Engineer: A lone tryptophan sits in a helix at the binding site of this target, a toxin from Acetobacteraceae, and the binder is a nanobody.

The target: MKQLVFSPAAKNDLLNIWDYGADNFGEDAADRYHDEIMDIMERVAAGVYQGRDASHIRAGYLKYNLRREVAFYRESDDRIEVIRILGGAMDHARHL

The starting nanobody: QVQLQESGGGSVQAGGSLRLSCVASGSDFVFDIMDWYRQAPGKQRELVAGITSEGRIKYGDFVKGRFTISRDNAKNTVYLQMDSLKPEDTAVYYCAARDLARPRSRGLYWGHGTQVTVSS

Here is the predicted structure of the unmutated complex.
Amino acid sequence: MKQLVFSPAAKNDLLNIWDYGADNFGEDAADRYHDEIMDIMERVAAGVYQGRDASHIRAGYLKYNLRREVAFYRESDDRIEVIRILGGAMDHARHL
Amino acid sequence: QVQLQESGGGSVQAGGSLRLSCVASGSDFVFDIMDWYRQAPGKQRELVAGITSEGRIKYGDFVKGRFTISRDNAKNTVYLQMDSLKPEDTAVYYCAARDLARPRSRGLYWGHGTQVTVSS
């Protein structure tokens, strides 16, 4: 299983996602969605889930669709590094 | 290993003040969320105040402006200034810290608690 790490920007993305959920649906719902994101990303790090190529947006990037966001990451032999977690309707190239 | 240590609890008369501190050790990173909870005998644990690493604050309804949460990210410390204390505030006060880069089961840490006793 590769090590799952989050960039400073991705940690801020996670916090903003949590805050939105808490404000709109309550903290229990925000916690459940946060755990769902972590479960998905841990499955990516384990090789159970495969991301799609996102090199057309940024060279060397992969992406995985979440419920409402897209996780952008890089993969090395021992790491999955999540760079950003962006809203699905955003212009991703402008925010990477 | 991450450890949270509360301090500043004690006994005061109604109308008095206390300042609680909670220091997180064993971590090289800033926690995304730091909270104060309390639990009185026979009651469920309840949120007193929470503060994010970016300074967003929440208070429990019972606080009504009497308590102020703050944090010092460089010291990995969260504070709770408690003013105008009432006997109803008597409880064990717990610090909690959350790392959102981990699932809740591995990213939520609790302190051991500090007793606050307010006599009439």

How do they meet?

Analyst: Every structure and outcome here is computed, and none is measured. Numbering runs sequentially along each chain, without an antibody scheme. The target's tryptophan, Trp18, forms a hydrophobic patch with Leu14 and Leu15, covered by the binder's Ile33 in CDR1 and Leu100 in CDR3. Around it, binder aspartates pair with the target's Lys11, while basic side chains meet its Asp19, Glu27, Asp31 and Glu42. Each mutant is built on the best design so far, the incumbent, and compared with it.

Engineer: Suppose the binder acquires serine in place of Ile33 and isoleucine in place of CDR2's Thr52. Which way does binding move?

Analyst: Sharply downward, by prediction. Originally both residues rest on the target's Leu15, with Ile33 also against Trp18, but the mutant has no reliable pose. Serine may uncover the patch, or isoleucine may crowd it; their effects can't be separated.

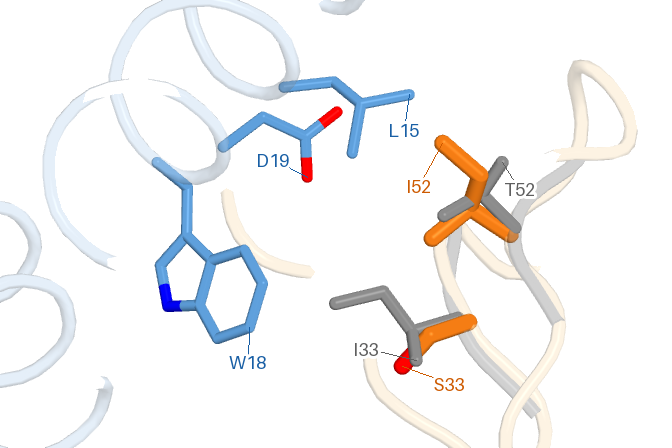
Replacements at 33 and 52 laid onto the earlier pose near the target's Leu15, Trp18 and Asp19, with old side chains gray, new ones orange and target residues blue. Here and below, any dashes link polar atoms that lie close in one sampled model; the discussion ignores those that don't recur across predictions.

Engineer: Can I order serine in place of Thr52 and arginine in place of Lys58, both in CDR2, without losing binding?

Analyst: Yes, predicted binding improves, and this becomes the incumbent. Ser52 still lies against Leu15. Where lysine pairs with the target's Glu27, arginine reaches Asp19, Asp23 and Ala22, plausibly suiting that acidic stretch. The binder's Tyr37 and Leu47 now meet Glu27, although its own Asp35 comes close to that like charge and its Asp32 loses Lys11. Neither replacement can claim the gain alone.

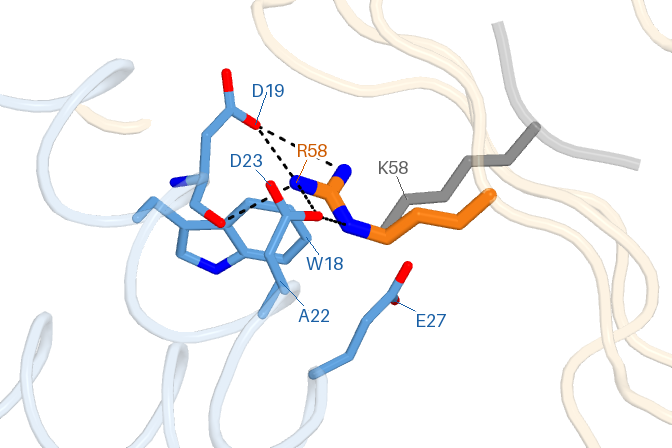
Arginine in place of Lys58, with the target's Trp18, Asp19, Ala22, Asp23 and Glu27.

Engineer: Should glutamate in place of Ser52 bind worse than the incumbent?

Analyst: Yes, far worse in the prediction. Serine touches Leu15, whereas glutamate finds no lasting partner, and the binder's Asp35, Tyr37 and Leu47 leave Glu27. A long, charged side chain probably fits poorly beside a leucine on an acidic helix.

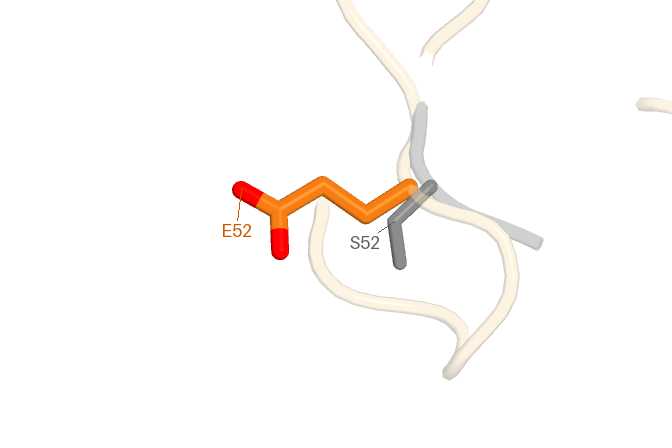
Glutamate in place of Ser52, with the old binder laid onto the new pose.

Engineer: If the incumbent acquires phenylalanine in place of Ile33, where does binding go?

Analyst: Upward, the prediction says, so we carry it forward. Phenylalanine meets the same Leu15 and Trp18, and its broad ring may cover them better. The binder's Asp32 regains Lys11 and its Ala101 settles against Phe6, while its Asp35, Tyr37 and Leu47 move away from Glu27.

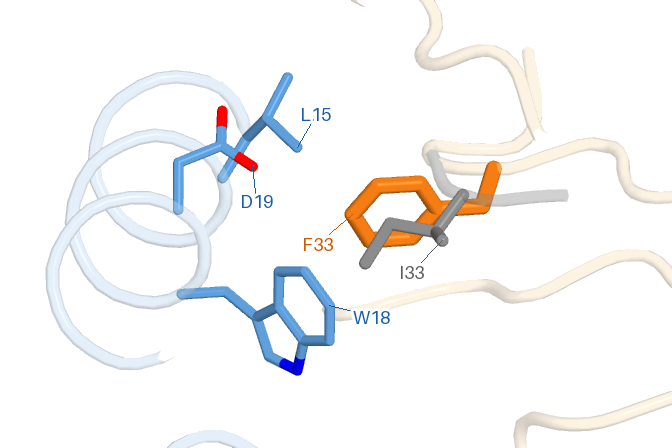
Phenylalanine in place of Ile33, with the target's Leu15, Trp18 and Asp19.

Engineer: Is valine in place of Ser52 safe to order?

Analyst: No, predicted binding drops. Both residues touch Leu15, so the contacts don't explain it. Taken with glutamate, it suggests a position that prefers something small and uncharged, perhaps with a hydroxyl.

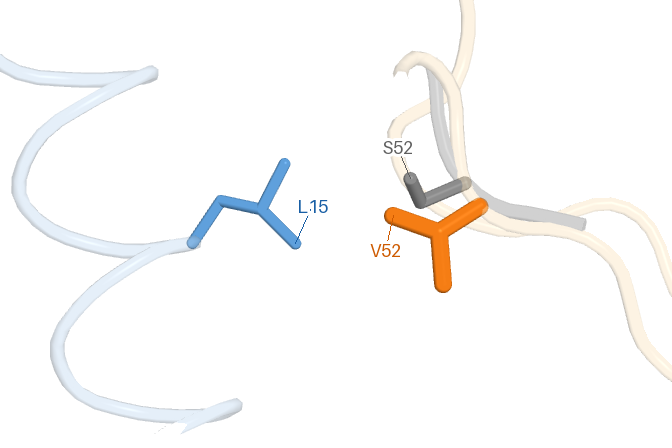
Valine in place of Ser52, beside the target's Leu15.

Engineer: We're deciding what to keep. Would phenylalanine in place of Leu100 bind worse?

Analyst: Yes, it is expected to be much worse. Leucine nestles among the target's Leu14, Leu15, Trp18 and His34, with a backbone hydrogen bond to His34. Phenylalanine yields no dependable pose. I infer that this hollow suits leucine's shape and can't accommodate a rigid ring.

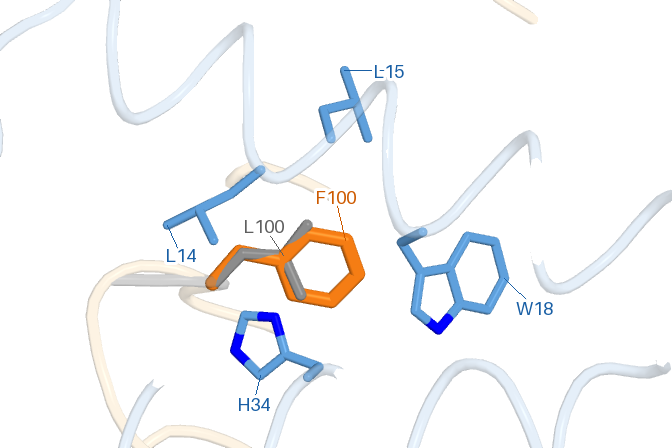
Phenylalanine in place of Leu100, with the target's Leu14, Leu15, Trp18 and His34.

Engineer: Imagine leucine in place of Phe29 and serine in place of Phe33 in CDR1, plus tryptophan in place of Arg98 and methionine in place of Ala101 in CDR3. Which direction?

Analyst: Steeply downward, as modelled, and the pose shifts. Position 29 loses its faint touch on the target's Lys11, and position 33 keeps Leu15 but loses Trp18. Arg98's salt bridge to Asp31 and hydrogen bond to His34 give way to tryptophan lying against Leu15, Trp18 and His34. Methionine retains alanine's partners, Phe6 and Lys11. The new hydrophobic contacts apparently don't repay the losses, though no single replacement can be blamed.

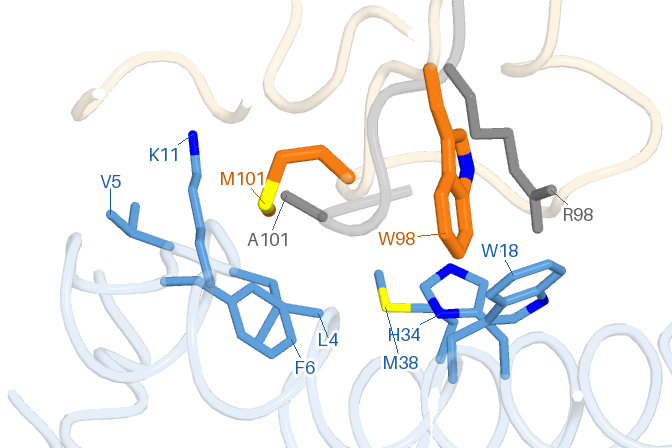
Tryptophan in place of Arg98 and methionine in place of Ala101, with target residues including Phe6, Lys11, Trp18 and His34.

Engineer: Can I order isoleucine in place of Val30, in CDR1, without worry?

Analyst: Yes, predicted binding holds steady, and the incumbent stays. Either residue only grazes the target's Lys11, so an extra carbon probably has little to act on.

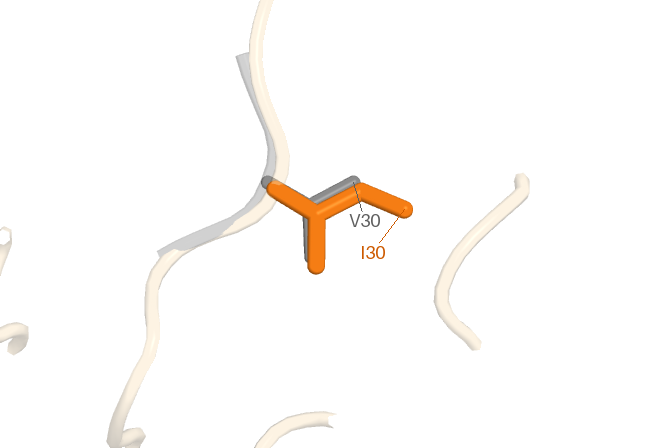
Isoleucine in place of the binder's Val30.

Engineer: Should asparagine in place of CDR3's Asp99 bind worse?

Analyst: No, it is predicted to be about the same, so we keep aspartate. The salt bridge to the target's Lys11 becomes a hydrogen bond. A neutral polar partner seems sufficient, perhaps because the binder's Asp32 also pairs with that lysine.

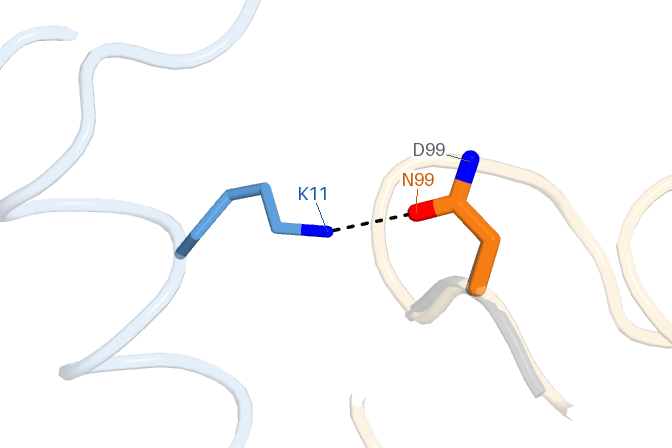
Asparagine in place of Asp99, beside the target's Lys11.

Engineer: What happens with tyrosine in place of Phe33, glutamate in place of Arg98, proline in place of Leu100 and tyrosine in place of Arg102?

Analyst: Predicted binding falls a long way, and no trustworthy pose emerges. In the incumbent, Phe33 and Leu100 cover the hydrophobic patch, Arg98 pairs with Asp31, and Arg102 in CDR3 brushes His34 and Met38. Glutamate could repel Asp31 and proline could distort the loop, but these causes are entangled.

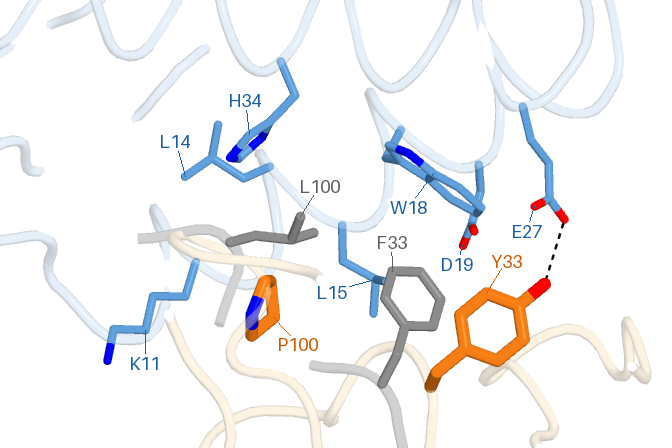
Proline in place of Leu100 and tyrosine in place of Phe33, with target residues including Leu14, Leu15, Trp18 and His34.

Engineer: Could I safely order just histidine in place of Arg98?

Analyst: No, the computed loss is large. Arginine bonds to the target's Asp31 and His34, while histidine merely skims His34, and the binder's Leu100 slips off Trp18. Shorter and mostly neutral, histidine probably lacks both the reach and the charge for Asp31.

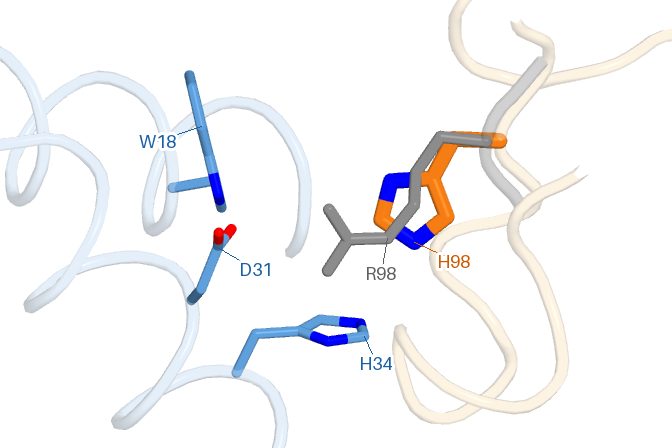
Histidine in place of Arg98, with the target's Trp18, Asp31 and His34.

Engineer: Would tyrosine in place of Arg98 bind worse than the incumbent?

Analyst: Yes, much worse by prediction, with no convincing pose. Tyrosine can donate a hydrogen bond but cannot reproduce the salt bridge to Asp31. Alongside histidine, that points to a need for a long, positive side chain.

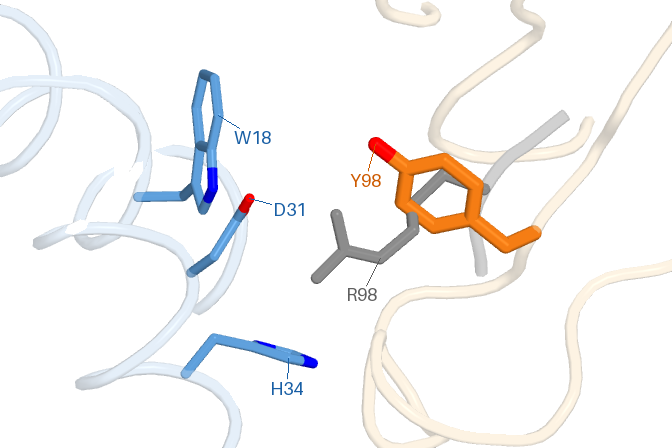
Tyrosine in place of Arg98, with the target's Trp18, Asp31 and His34.

Engineer: Suppose we take glutamine in place of Val30, tyrosine in place of Phe33, tyrosine in place of Arg58 and asparagine in place of Arg98. Up or down?

Analyst: Far down, in the prediction, and the pose is too uncertain to read. The replacements remove the arginines that pair with the target's Asp31 and, in the incumbent's pose, Glu27. They also add polar groups near Lys11 and the hydrophobic patch. Losing Arg98 might be enough, so this says little about the others.

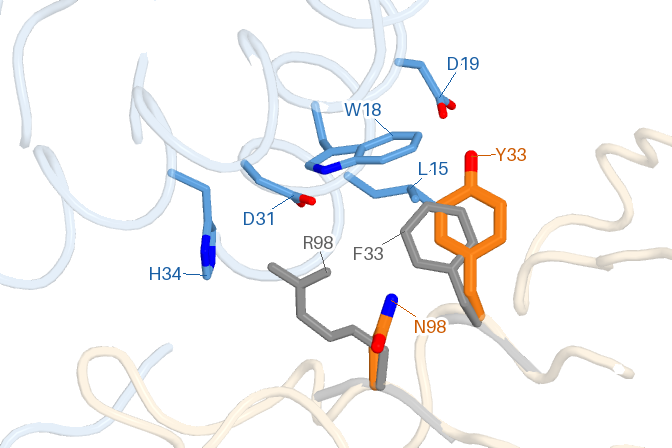
Tyrosine in place of Phe33 and asparagine in place of Arg98, laid onto the earlier pose near the target's Leu15, Trp18, Asp19, Asp31 and His34.

Engineer: Can I order glutamate in place of Asp32, glutamine in place of Glu54, threonine in place of Ile57 and leucine in place of Arg102 without losing binding?

Analyst: Yes, binding is expected to improve, making this the incumbent. In CDR1, the longer Glu32 keeps the salt bridge to the target's Lys11 and also lies against Lys11 and Leu15. In CDR2, Gln54 stays on Leu15 and adds a hydrogen bond to Asn16, while shedding a negative charge near an acidic surface. Position 57 still has no stable contact, and 102 still just brushes His34 and Met38. The binder's Val30 gains a backbone hydrogen bond to Lys11, though Leu100 loses Trp18. Positions 32 and 54 are plausible contributors, but neither is isolated.

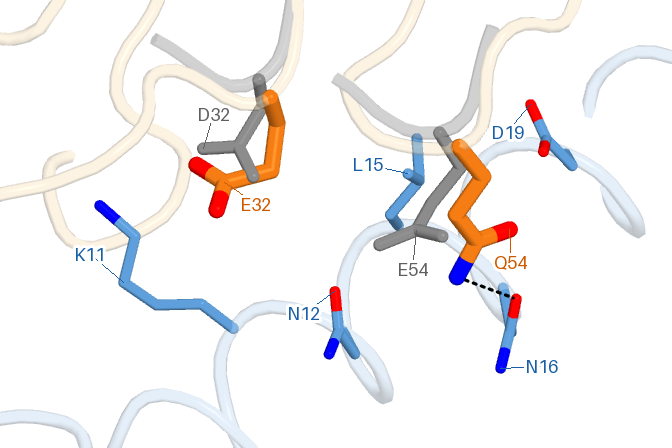
Glutamate in place of Asp32 and glutamine in place of Glu54, with the target's Lys11, Asn12, Leu15, Asn16 and Asp19.

Engineer: Should proline in place of Leu102 bind worse?

Analyst: Yes, drastically worse as modelled, with no credible pose. Leucine's light touch on His34 and Met38 hardly explains that. Since arginine also fits here, I suspect the backbone: proline, next to the binder's Pro103, may force CDR3 out of shape.

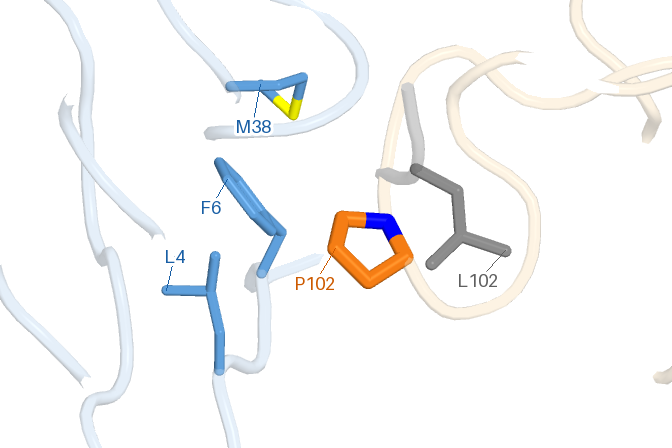
Proline in place of Leu102, with the target's Leu4, Phe6 and Met38.

Engineer: If the incumbent acquires leucine in place of Ala101, which way does binding move?

Analyst: Strongly downward, by prediction. Leucine keeps alanine's contacts with the target's Phe6 and Lys11, but the binder's Val30 and Glu32 both lose hold of that lysine. The extra bulk may push Lys11 and CDR1 apart.

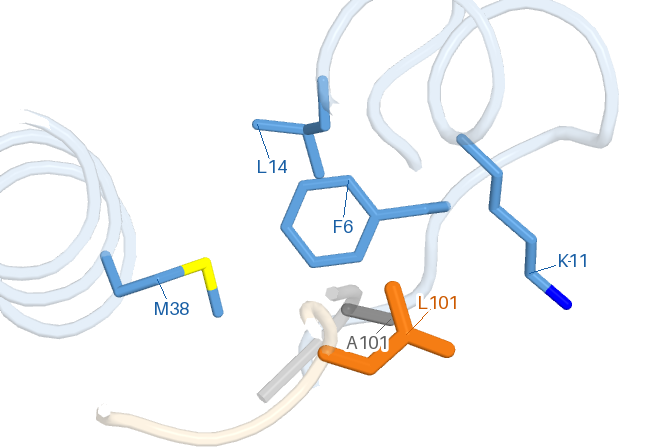
Leucine in place of Ala101, with the target's Phe6, Lys11, Leu14 and Met38.

Engineer: Is it safe to order leucine in place of Val30 with arginine in place of Leu100?

Analyst: No, predicted binding falls heavily, and no reliable pose forms. In the incumbent, Val30 bonds to Lys11 through its backbone, and Leu100 sits against Leu14, Leu15 and His34. A charge in that hydrophobic hollow is the likelier culprit, although the pairing leaves it unproven.

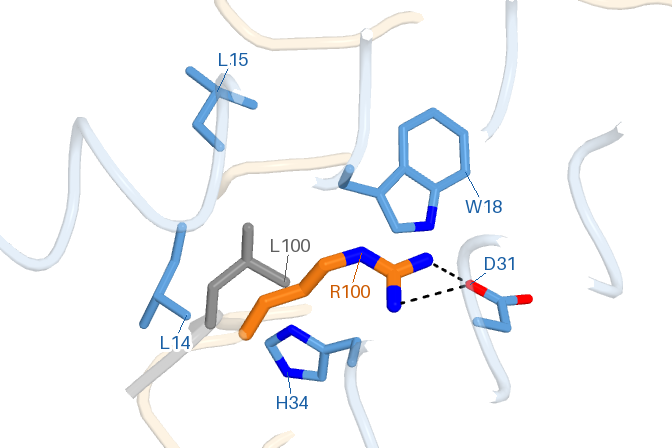
Arginine in place of Leu100, with the target's Leu14, Leu15, Trp18, Asp31 and His34.

Engineer: Which design comes out best?

Analyst: The one carrying Glu32, Phe33, Ser52, Gln54, Thr57, Arg58 and Leu102. It is predicted to bind far better than the start, with a confidently modelled interface.

Its sequence: QVQLQESGGGSVQAGGSLRLSCVASGSDFVFEFMDWYRQAPGKQRELVAGISSQGRTRYGDFVKGRFTISRDNAKNTVYLQMDSLKPEDTAVYYCAARDLALPRSRGLYWGHGTQVTVSS

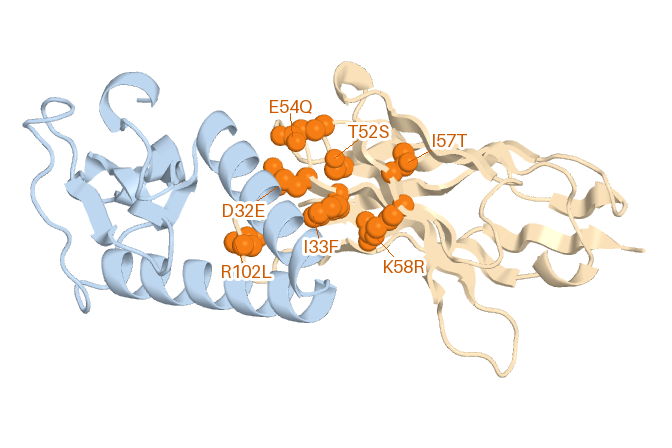
The final complex, with the target pale blue, the binder pale orange and side chains that differ from the start as orange spheres.

Engineer: What does this target want from a binder?

Analyst: The predictions favor a closely fitted hydrophobic center: phenylalanine at binder position 33 over the target's Leu15 and Trp18, and leucine at 100 against Leu14, Leu15 and His34. Beside them they favor small residues, serine at 52 and alanine at 101.

Around that center, they favor complementary charge, most clearly Arg98 facing the target's Asp31. The best design also sets Arg56 against Asp19 and Asp23, Arg58 against Glu27, Arg104 against Asp31 and Arg106 against Glu42, though none of those is tested alone. The target's Lys11 takes acidic or polar partners at 32 and 99, and its Asn16 pairs with glutamine at 54.

They disfavor giving up arginine at 98, a ring at 100, extra bulk at 101, glutamate or valine at 52, and proline at 102.